Interviewer: What is the target?

Designer: A DNA-binding transcriptional regulator of the MerR family from Actinomycetes, possibly just one domain of it. The site is mostly helical, with adjoining loops, and mixes charged side chains with aromatic and small nonpolar ones.

Interviewer: The target sequence is MRIGELAERAGVSTKAVRYYESLGLLSAPRLENGYRDFDDRDVSLVREINGLVALGVRAEQARPFVECLVAGNERGHDCPESLEAYRAALAELDSSIEELTRRRAALAELLERASGCSTCGAA

The starting design, a 92-residue minibinder, is PLFISRRLLLRFADQLERFAREFERERRRRRGDDDDDDDDDDDAFFPAAQEYFEENNPNPRDARQAQNLLDVLIAQGVDSPESQIAAMRALA

The two are predicted to dock like this:
Amino acid sequence: MRIGELAERAGVSTKAVRYYESLGLLSAPRLENGYRDFDDRDVSLVREINGLVALGVRAEQARPFVECLVAGNERGHDCPESLEAYRAALAELDSSIEELTRRRAALAELLERASGCSTCGAA
Amino acid sequence: PLFISRRLLLRFADQLERFAREFERERRRRRGDDDDDDDDDDDAFFPAAQEYFEENNPNPRDARQAQNLLDVLIAQGVDSPESQIAAMRALA
């Protein structure tokens, strides 16, 4: 199939497909007329990459998942190398949680000072 | 999808706007005025924009937030520089 059909079936734009191709996540043989010939596996790969991006995995960090699937494994996370991408995404989420926790603590301290002594109940 | 401060969103939008202008100027110099090969632009723009964010945000967390946001916008079909800049400013 051509890039336009791949993009439509994967639920993305053709620019997204070209971006993933530029990152080396997709490759397809060229036909005699010079067009790339994508297949149903490529649709599945684009859908997998898109799902990872939605979870906060950088597109360029999706490579171990793609390589795992191309190697014949059932799922992109069946290969140990894929787990590092999950850990990186979790680390970003943990950093965001820590920042929000610090903000909450700072606001709680301001409230406590404004009200005197929150633990005393009678300040 | 991640929480990014208003000030960072505006900074990322301004960075992307500056990069897009520089990229278009370089494209014209390399290709000349009457060469409109859009396929080359698509292949080169996003990876270069991601590198630009890394180079222009000394705090690595800020760089990663910009890079993740651009990846999400591309995945959601917000894939022109103008629409991406507008989306970042609207989120702020």

How should I read the results?

Designer: Every structure and every effect on binding is a computed judgment about a modelled interface, not a measurement. Each mutant is compared with the parent sequence, the best design up to that point.

Interviewer: Take phenylalanine 46 to asparagine, in the binder's second helix. Phe46 rests against the target's Tyr19. Is binding stronger or weaker?

Designer: Much weaker, by prediction, with no reliable bound structure. A small polar amide probably cannot cover the tyrosine as an aromatic ring does.

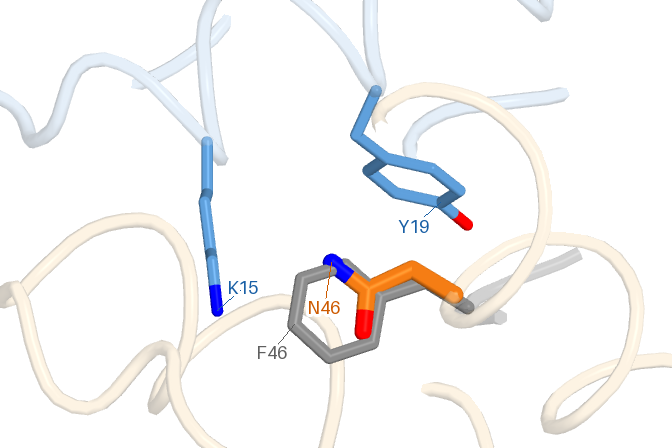
Phenylalanine 46 to asparagine near the target's Lys15 and Tyr19, with the old side chain gray, the new one orange and target residues blue. Only one of the repeated predictions is pictured each time, with dashes for its possible hydrogen bonds; a bond that most other predictions lack is treated as absent in the text.

Interviewer: What would you anticipate from aspartate 39 to tyrosine, aspartate 42 to tyrosine and alanine 75 to serine? Both aspartates form salt bridges with the target's Arg18, while Ala75, in the binder's third helix, touches the target's Val53.

Designer: A steep predicted decline, and the placement becomes uncertain. Removing acids beside an arginine could be costly, as could a hydroxyl beside valine, but their effects cannot be separated.

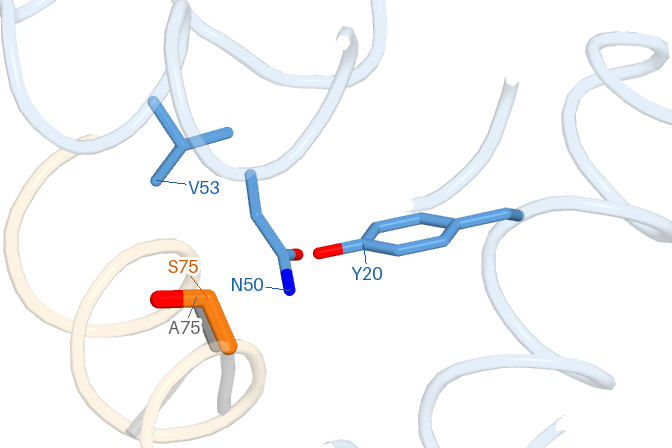
Alanine 75 to serine near the target's Tyr20, Asn50 and Val53.

Interviewer: How does alanine 75 to leucine alone, at that contact with the target's Val53, alter recognition?

Designer: Predicted recognition worsens sharply, leaving no trustworthy complex. Leucine keeps the position nonpolar, so I suspect it is too long for the space.

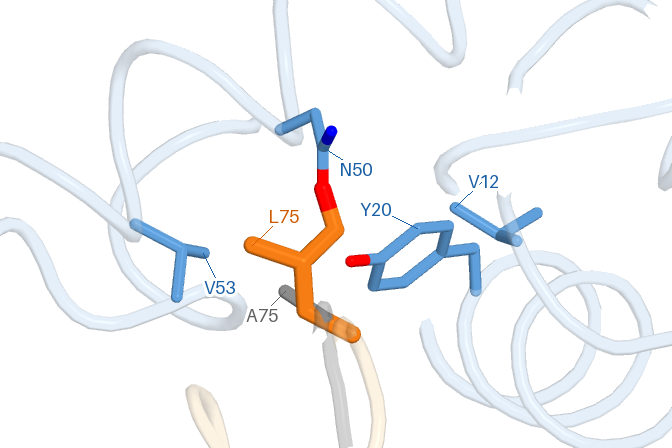
Alanine 75 to leucine among the target's Val12, Tyr20, Asn50 and Val53.

Interviewer: Would phenylalanine 3 to tryptophan, arginine 64 to asparagine and aspartate 79 to isoleucine hurt? Phe3 lies against the target's Leu100 and Arg103, and Arg64 pairs with its Glu92. Asp79, in a binder loop, hydrogen-bonds to the target's Ser13 and makes a backbone hydrogen bond with its Lys15.

Designer: Yes, they are predicted to hurt badly, and no clear binding mode emerges. Isoleucine has no side-chain oxygen to offer a serine, though any of these replacements could contribute.

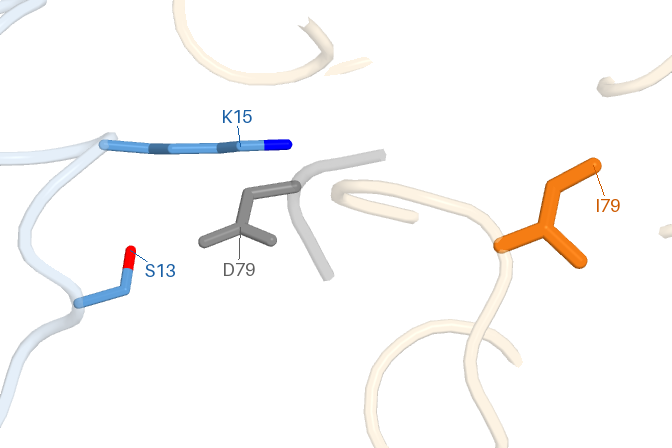
Aspartate 79 to isoleucine, overlaid on the parent's pose, near the target's Ser13 and Lys15.

Interviewer: Consider arginine 61 to threonine. Arg61 touches the target's Ser95, hydrogen-bonds to its Ser96 and forms a salt bridge with its Glu99. Stronger or weaker?

Designer: Far weaker in the prediction, without a dependable pose. Threonine likely lacks both the reach and the positive charge this acidic stretch favors.

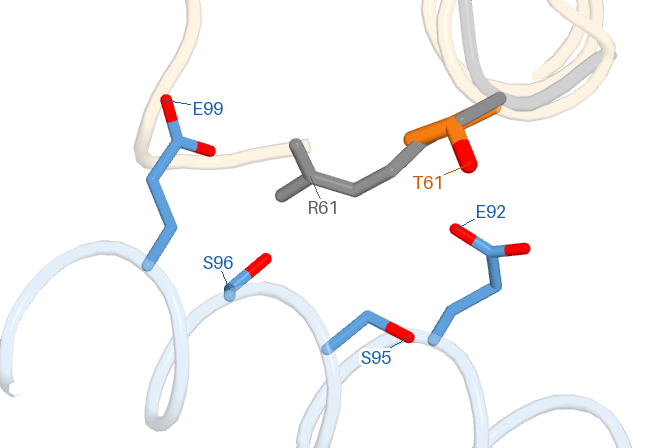
Arginine 61 to threonine, overlaid on the parent's pose, near the target's Glu92, Ser95, Ser96 and Glu99.

Interviewer: What do you expect from aspartate 39 to glutamate, phenylalanine 46 to aspartate and alanine 75 to asparagine? The original residues meet the target's Arg18, Tyr19 and Val53, respectively.

Designer: A large computed decline, with the complex unresolved. Glutamate preserves the charge, but the other replacements make nonpolar contacts polar. Losing Phe46 may be enough, given the earlier asparagine mutant.

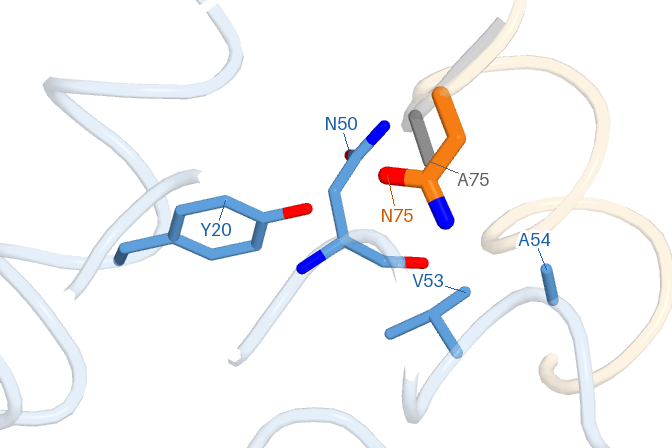
Alanine 75 to asparagine, overlaid on the parent's pose, near the target's Tyr20, Asn50, Val53 and Ala54.

Interviewer: How is recognition affected by aspartate 79 to asparagine, where the binder loop meets the target's Ser13 and Lys15?

Designer: It is predicted to worsen greatly, and the docking is unreliable. Asparagine is nearly the same size and can still hydrogen-bond, which suggests that the negative charge near the lysine matters.

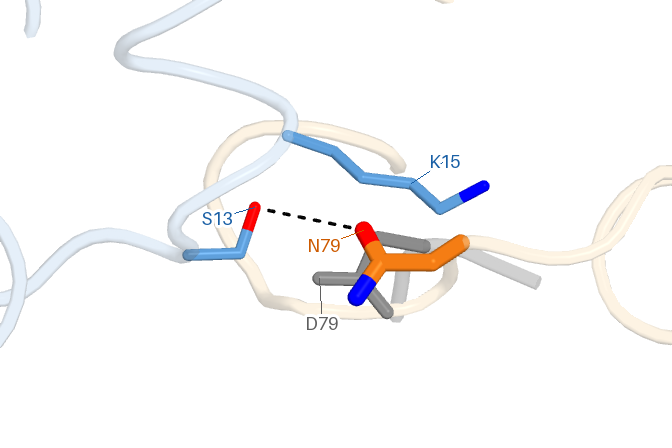
Aspartate 79 to asparagine beside the target's Ser13 and Lys15.

Interviewer: Would aspartate 79 to leucine, facing the same partners, hurt?

Designer: Yes, severely, according to the prediction, which finds no convincing arrangement. Leucine gives up both charge and side-chain hydrogen bonding, and nonpolar contact with the lysine apparently cannot compensate.

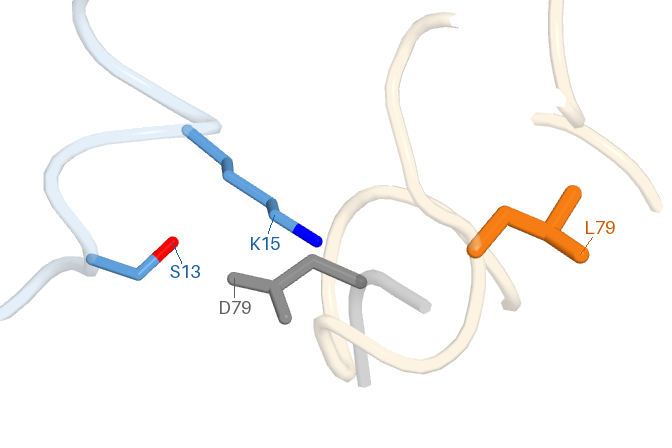
Aspartate 79 to leucine, overlaid on the parent's pose, beside the target's Ser13 and Lys15.

Interviewer: Now asparagine 68 to glutamine, aspartate 71 to glutamate and valine 72 to alanine. Asn68 leans on the target's Arg58, Asp71 hydrogen-bonds to its Tyr19 and Ala59 backbone, and Val72 grazes its Val53. Stronger or weaker?

Designer: Predicted binding is much weaker, with no firm placement. Glutamate's extra carbon might misalign the hydrogen bonds at position 71, but this mutant does not isolate that.

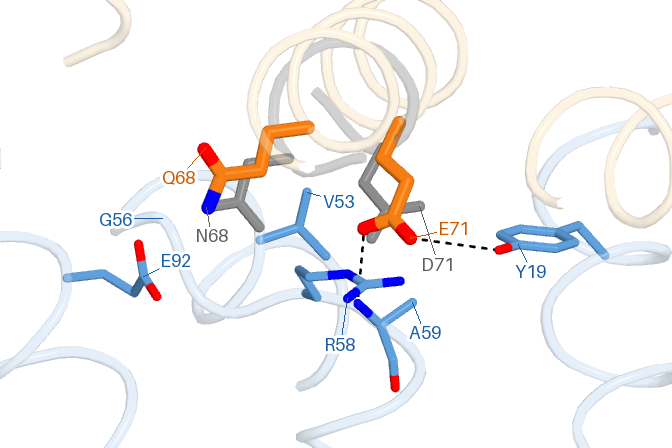
Aspartate 71 to glutamate and asparagine 68 to glutamine near the target's Tyr19, Gly56, Arg58 and Ala59.

Interviewer: What would you anticipate for glutamine 50 to tyrosine? The binder's Gln50 hydrogen-bonds to the target's Tyr19.

Designer: A major predicted decline, with the bound geometry in doubt. Tyrosine can hydrogen-bond too, but its rigid ring probably cannot put a polar group where the flexible glutamine does.

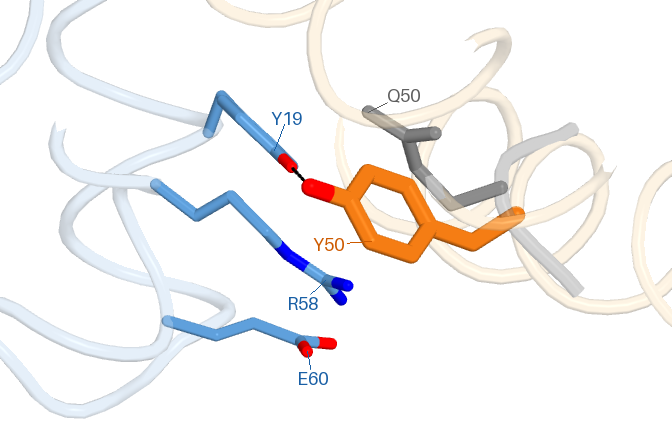
Glutamine 50 to tyrosine near the target's Tyr19, Arg58 and Glu60.

Interviewer: How does asparagine 68 to leucine change recognition? Asn68 sits against the target's Arg58.

Designer: Predicted recognition improves, and this becomes the parent sequence. Leu68 keeps that contact and adds the target's Gly56, although the binder's Arg64 loses its salt bridge with the target's Glu92. Leucine likely suits the exposed glycine and the arginine's hydrocarbon stem better than an amide does.

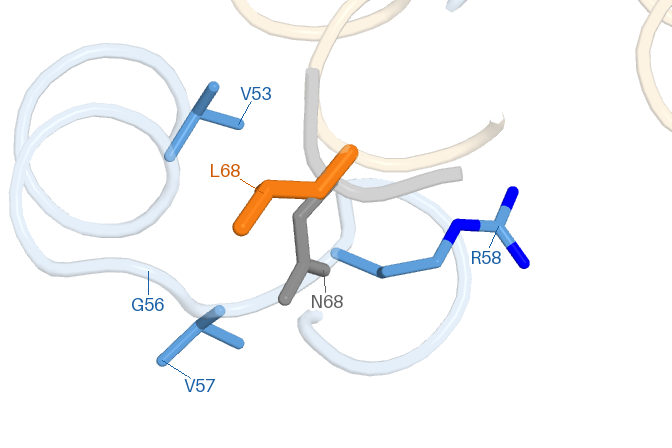
Asparagine 68 to leucine near the target's Val53, Gly56, Val57 and Arg58.

Interviewer: Would phenylalanine 3 to histidine, aspartate 43 to valine and phenylalanine 53 to leucine hurt? In this parent, Asp43 touches the target's Arg18, and neither phenylalanine has a consistent partner.

Designer: No, the prediction shows little effect, so the parent sequence stays. His3 touches the target's Leu100 and hydrogen-bonds to its Arg103, Val43 keeps the Arg18 contact, and Leu53 has no lasting partner. The binder's Pro1 also reaches the target's Ala54, and Asp79 gains a salt bridge with the target's Lys15. These additions don't explain the flat result.

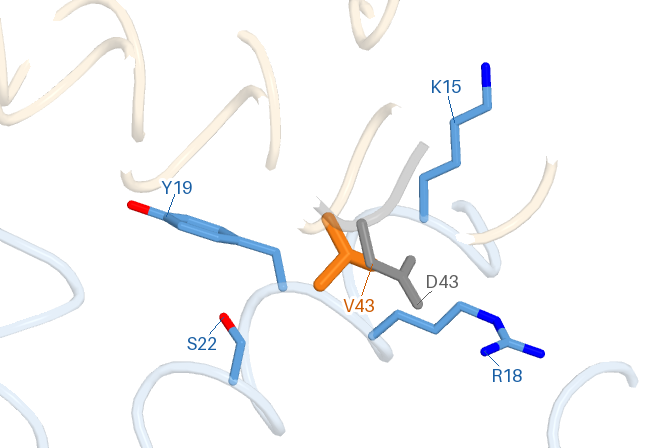
Aspartate 43 to valine near the target's Lys15, Arg18, Tyr19 and Ser22.

Interviewer: And aspartate 40 to glutamate, where the binder has no persistent target contact? Stronger or weaker?

Designer: Neither; predicted binding is about equal, and the replacement is not kept. Glu40 finds no regular partner, though the binder's Phe3 now touches the target's Ser96. Exchanging acids at an unengaged position probably changes little.

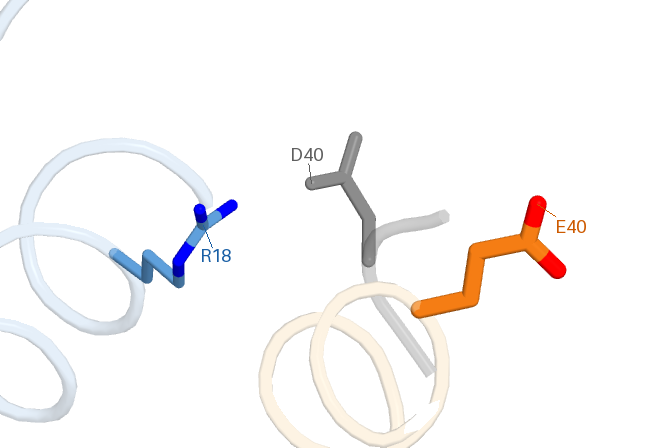
Aspartate 40 to glutamate near the target's Arg18.

Interviewer: What do you expect from leucine 68 to phenylalanine, isoleucine 74 to tryptophan and aspartate 79 to tryptophan? Leu68 covers the target's Gly56 and Arg58, Ile74 its Ala16 and Tyr19, and Asp79 meets its Ser13 and Lys15.

Designer: A sharp predicted decline, without a credible complex. The rings may crowd the interface, but removing Asp79 could account for it alone.

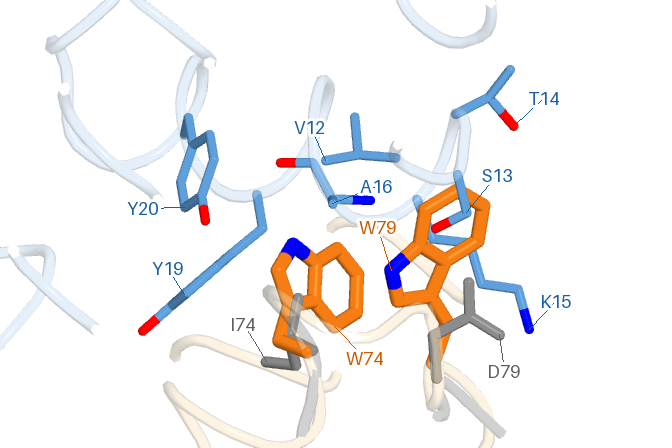
Aspartate 79 to tryptophan and isoleucine 74 to tryptophan, overlaid on the parent's pose, near the target's Ser13, Lys15, Ala16 and Tyr19.

Interviewer: How do aspartate 43 to valine, proline 47 to valine and arginine 64 to alanine alter recognition? Asp43 touches the target's Arg18, and Pro47 its Tyr19. Arg64 lies against the target's Glu92 and hydrogen-bonds to its Gln61 and Gly56 backbone.

Designer: Predicted recognition improves greatly, and all three enter the parent sequence. The valines keep their predecessors' partners, while Ala64 only brushes the target's Arg58. The binder's Asp39 gains contact and a salt bridge with the target's Lys15, and Asp71 now nestles against the target's Val53. Removing a proline may steady the second helix, and a shorter residue 64 may let the binder settle, but no replacement can be credited individually.

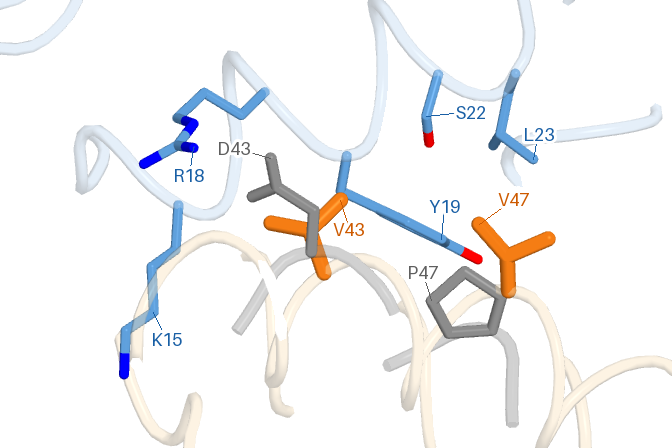
Aspartate 43 to valine and proline 47 to valine near the target's Arg18, Tyr19, Ser22 and Leu23.

Interviewer: Would valine 43 to isoleucine, aspartate 71 to valine and alanine 75 to arginine hurt? Val43 touches the target's Arg18. Asp71 contacts its Val53 and hydrogen-bonds to its Tyr19 and Ala59 backbone. Ala75 skims its Val12, Tyr20, Asn50 and Val53.

Designer: Yes, they are predicted to hurt greatly, leaving the pose uncertain. Valine cannot supply Asp71's side-chain hydrogen bonds, and arginine is even longer than the leucine tried at 75. Either could be responsible.

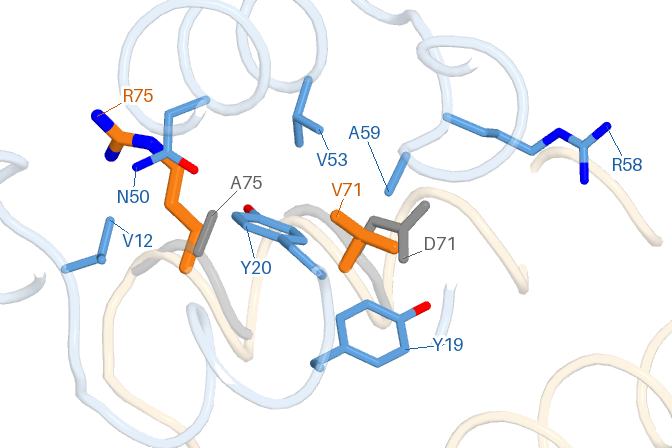
Aspartate 71 to valine and alanine 75 to arginine, overlaid on the parent's pose, near the target's Tyr19, Tyr20, Val53 and Ala59.

Interviewer: Take proline 1 to methionine, isoleucine 74 to tryptophan and aspartate 79 to tyrosine. Pro1 grazes the target's Ala54, Ile74 rests on its Ala16 and Tyr19, and Asp79 bonds to its Ser13 and Lys15. Stronger or weaker?

Designer: Far weaker as modelled, with no well-defined binding mode. The acid at 79 is gone again, a plausible cause that leaves tryptophan's own effect unknown.

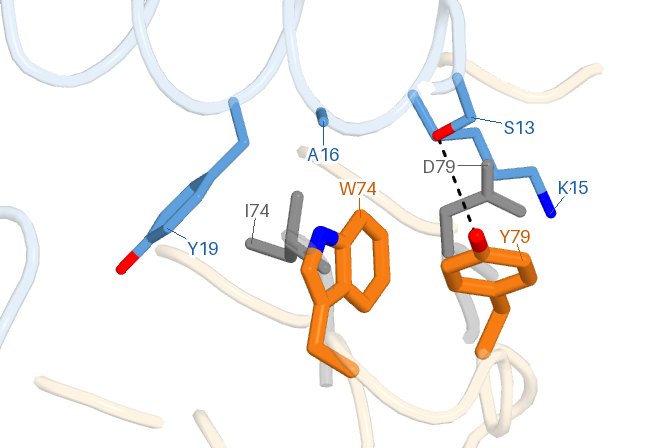
Aspartate 79 to tyrosine and isoleucine 74 to tryptophan near the target's Ser13, Lys15, Ala16 and Tyr19.

Interviewer: What would you anticipate from alanine 75 to valine? Ala75 lightly touches the target's Val12, Tyr20, Asn50 and Val53.

Designer: Essentially no predicted change, so alanine stays. Val75 sits more firmly against the target's Asn50 and Val53. The space seems to accept a compact nonpolar group without rewarding it, though leucine was tried in a different parent.

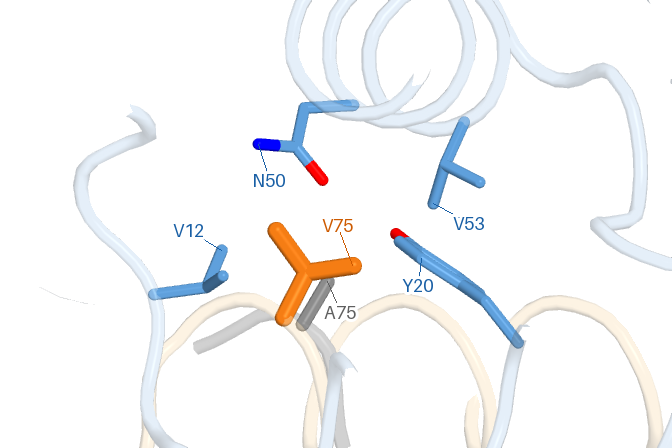
Alanine 75 to valine among the target's Val12, Tyr20, Asn50 and Val53.

Interviewer: Which design comes out best?

Designer: The one combining asparagine 68 to leucine, aspartate 43 to valine, proline 47 to valine and arginine 64 to alanine. Its interface is confidently modelled, and its predicted binding is far better than the starting design's.

Its sequence is PLFISRRLLLRFADQLERFAREFERERRRRRGDDDDDDDDDDVAFFVAAQEYFEENNPNPRDAAQAQLLLDVLIAQGVDSPESQIAAMRALA

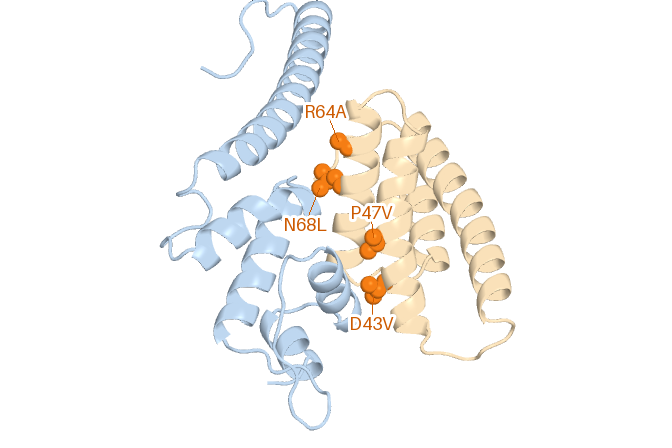
The final complex, with the target pale blue, the binder pale orange and side chains that differ from the start as orange spheres.

Interviewer: What does this target want from a binder?

Designer: The predictions favor surrounding the target's Tyr19 with nonpolar side chains, the binder's Phe46, Val47 and Ile74, plus hydrogen bonds from Gln50 and Asp71. They favor acids facing the target's basic residues: Asp39, Asp42 and especially Asp79 near Lys15, and Asp40 near Arg18. The binder's Arg61 supplies a long positive side chain, now paired with the target's Glu92, and Leu68 covers the target's Gly56 and Arg58. Val43, Val47 and Ala64 are supported as a set.

They argue against removing the charge at binder position 79, putting a small polar residue at 46, exchanging Arg61 for threonine, placing tyrosine at 50, or going beyond a compact nonpolar side chain at 75.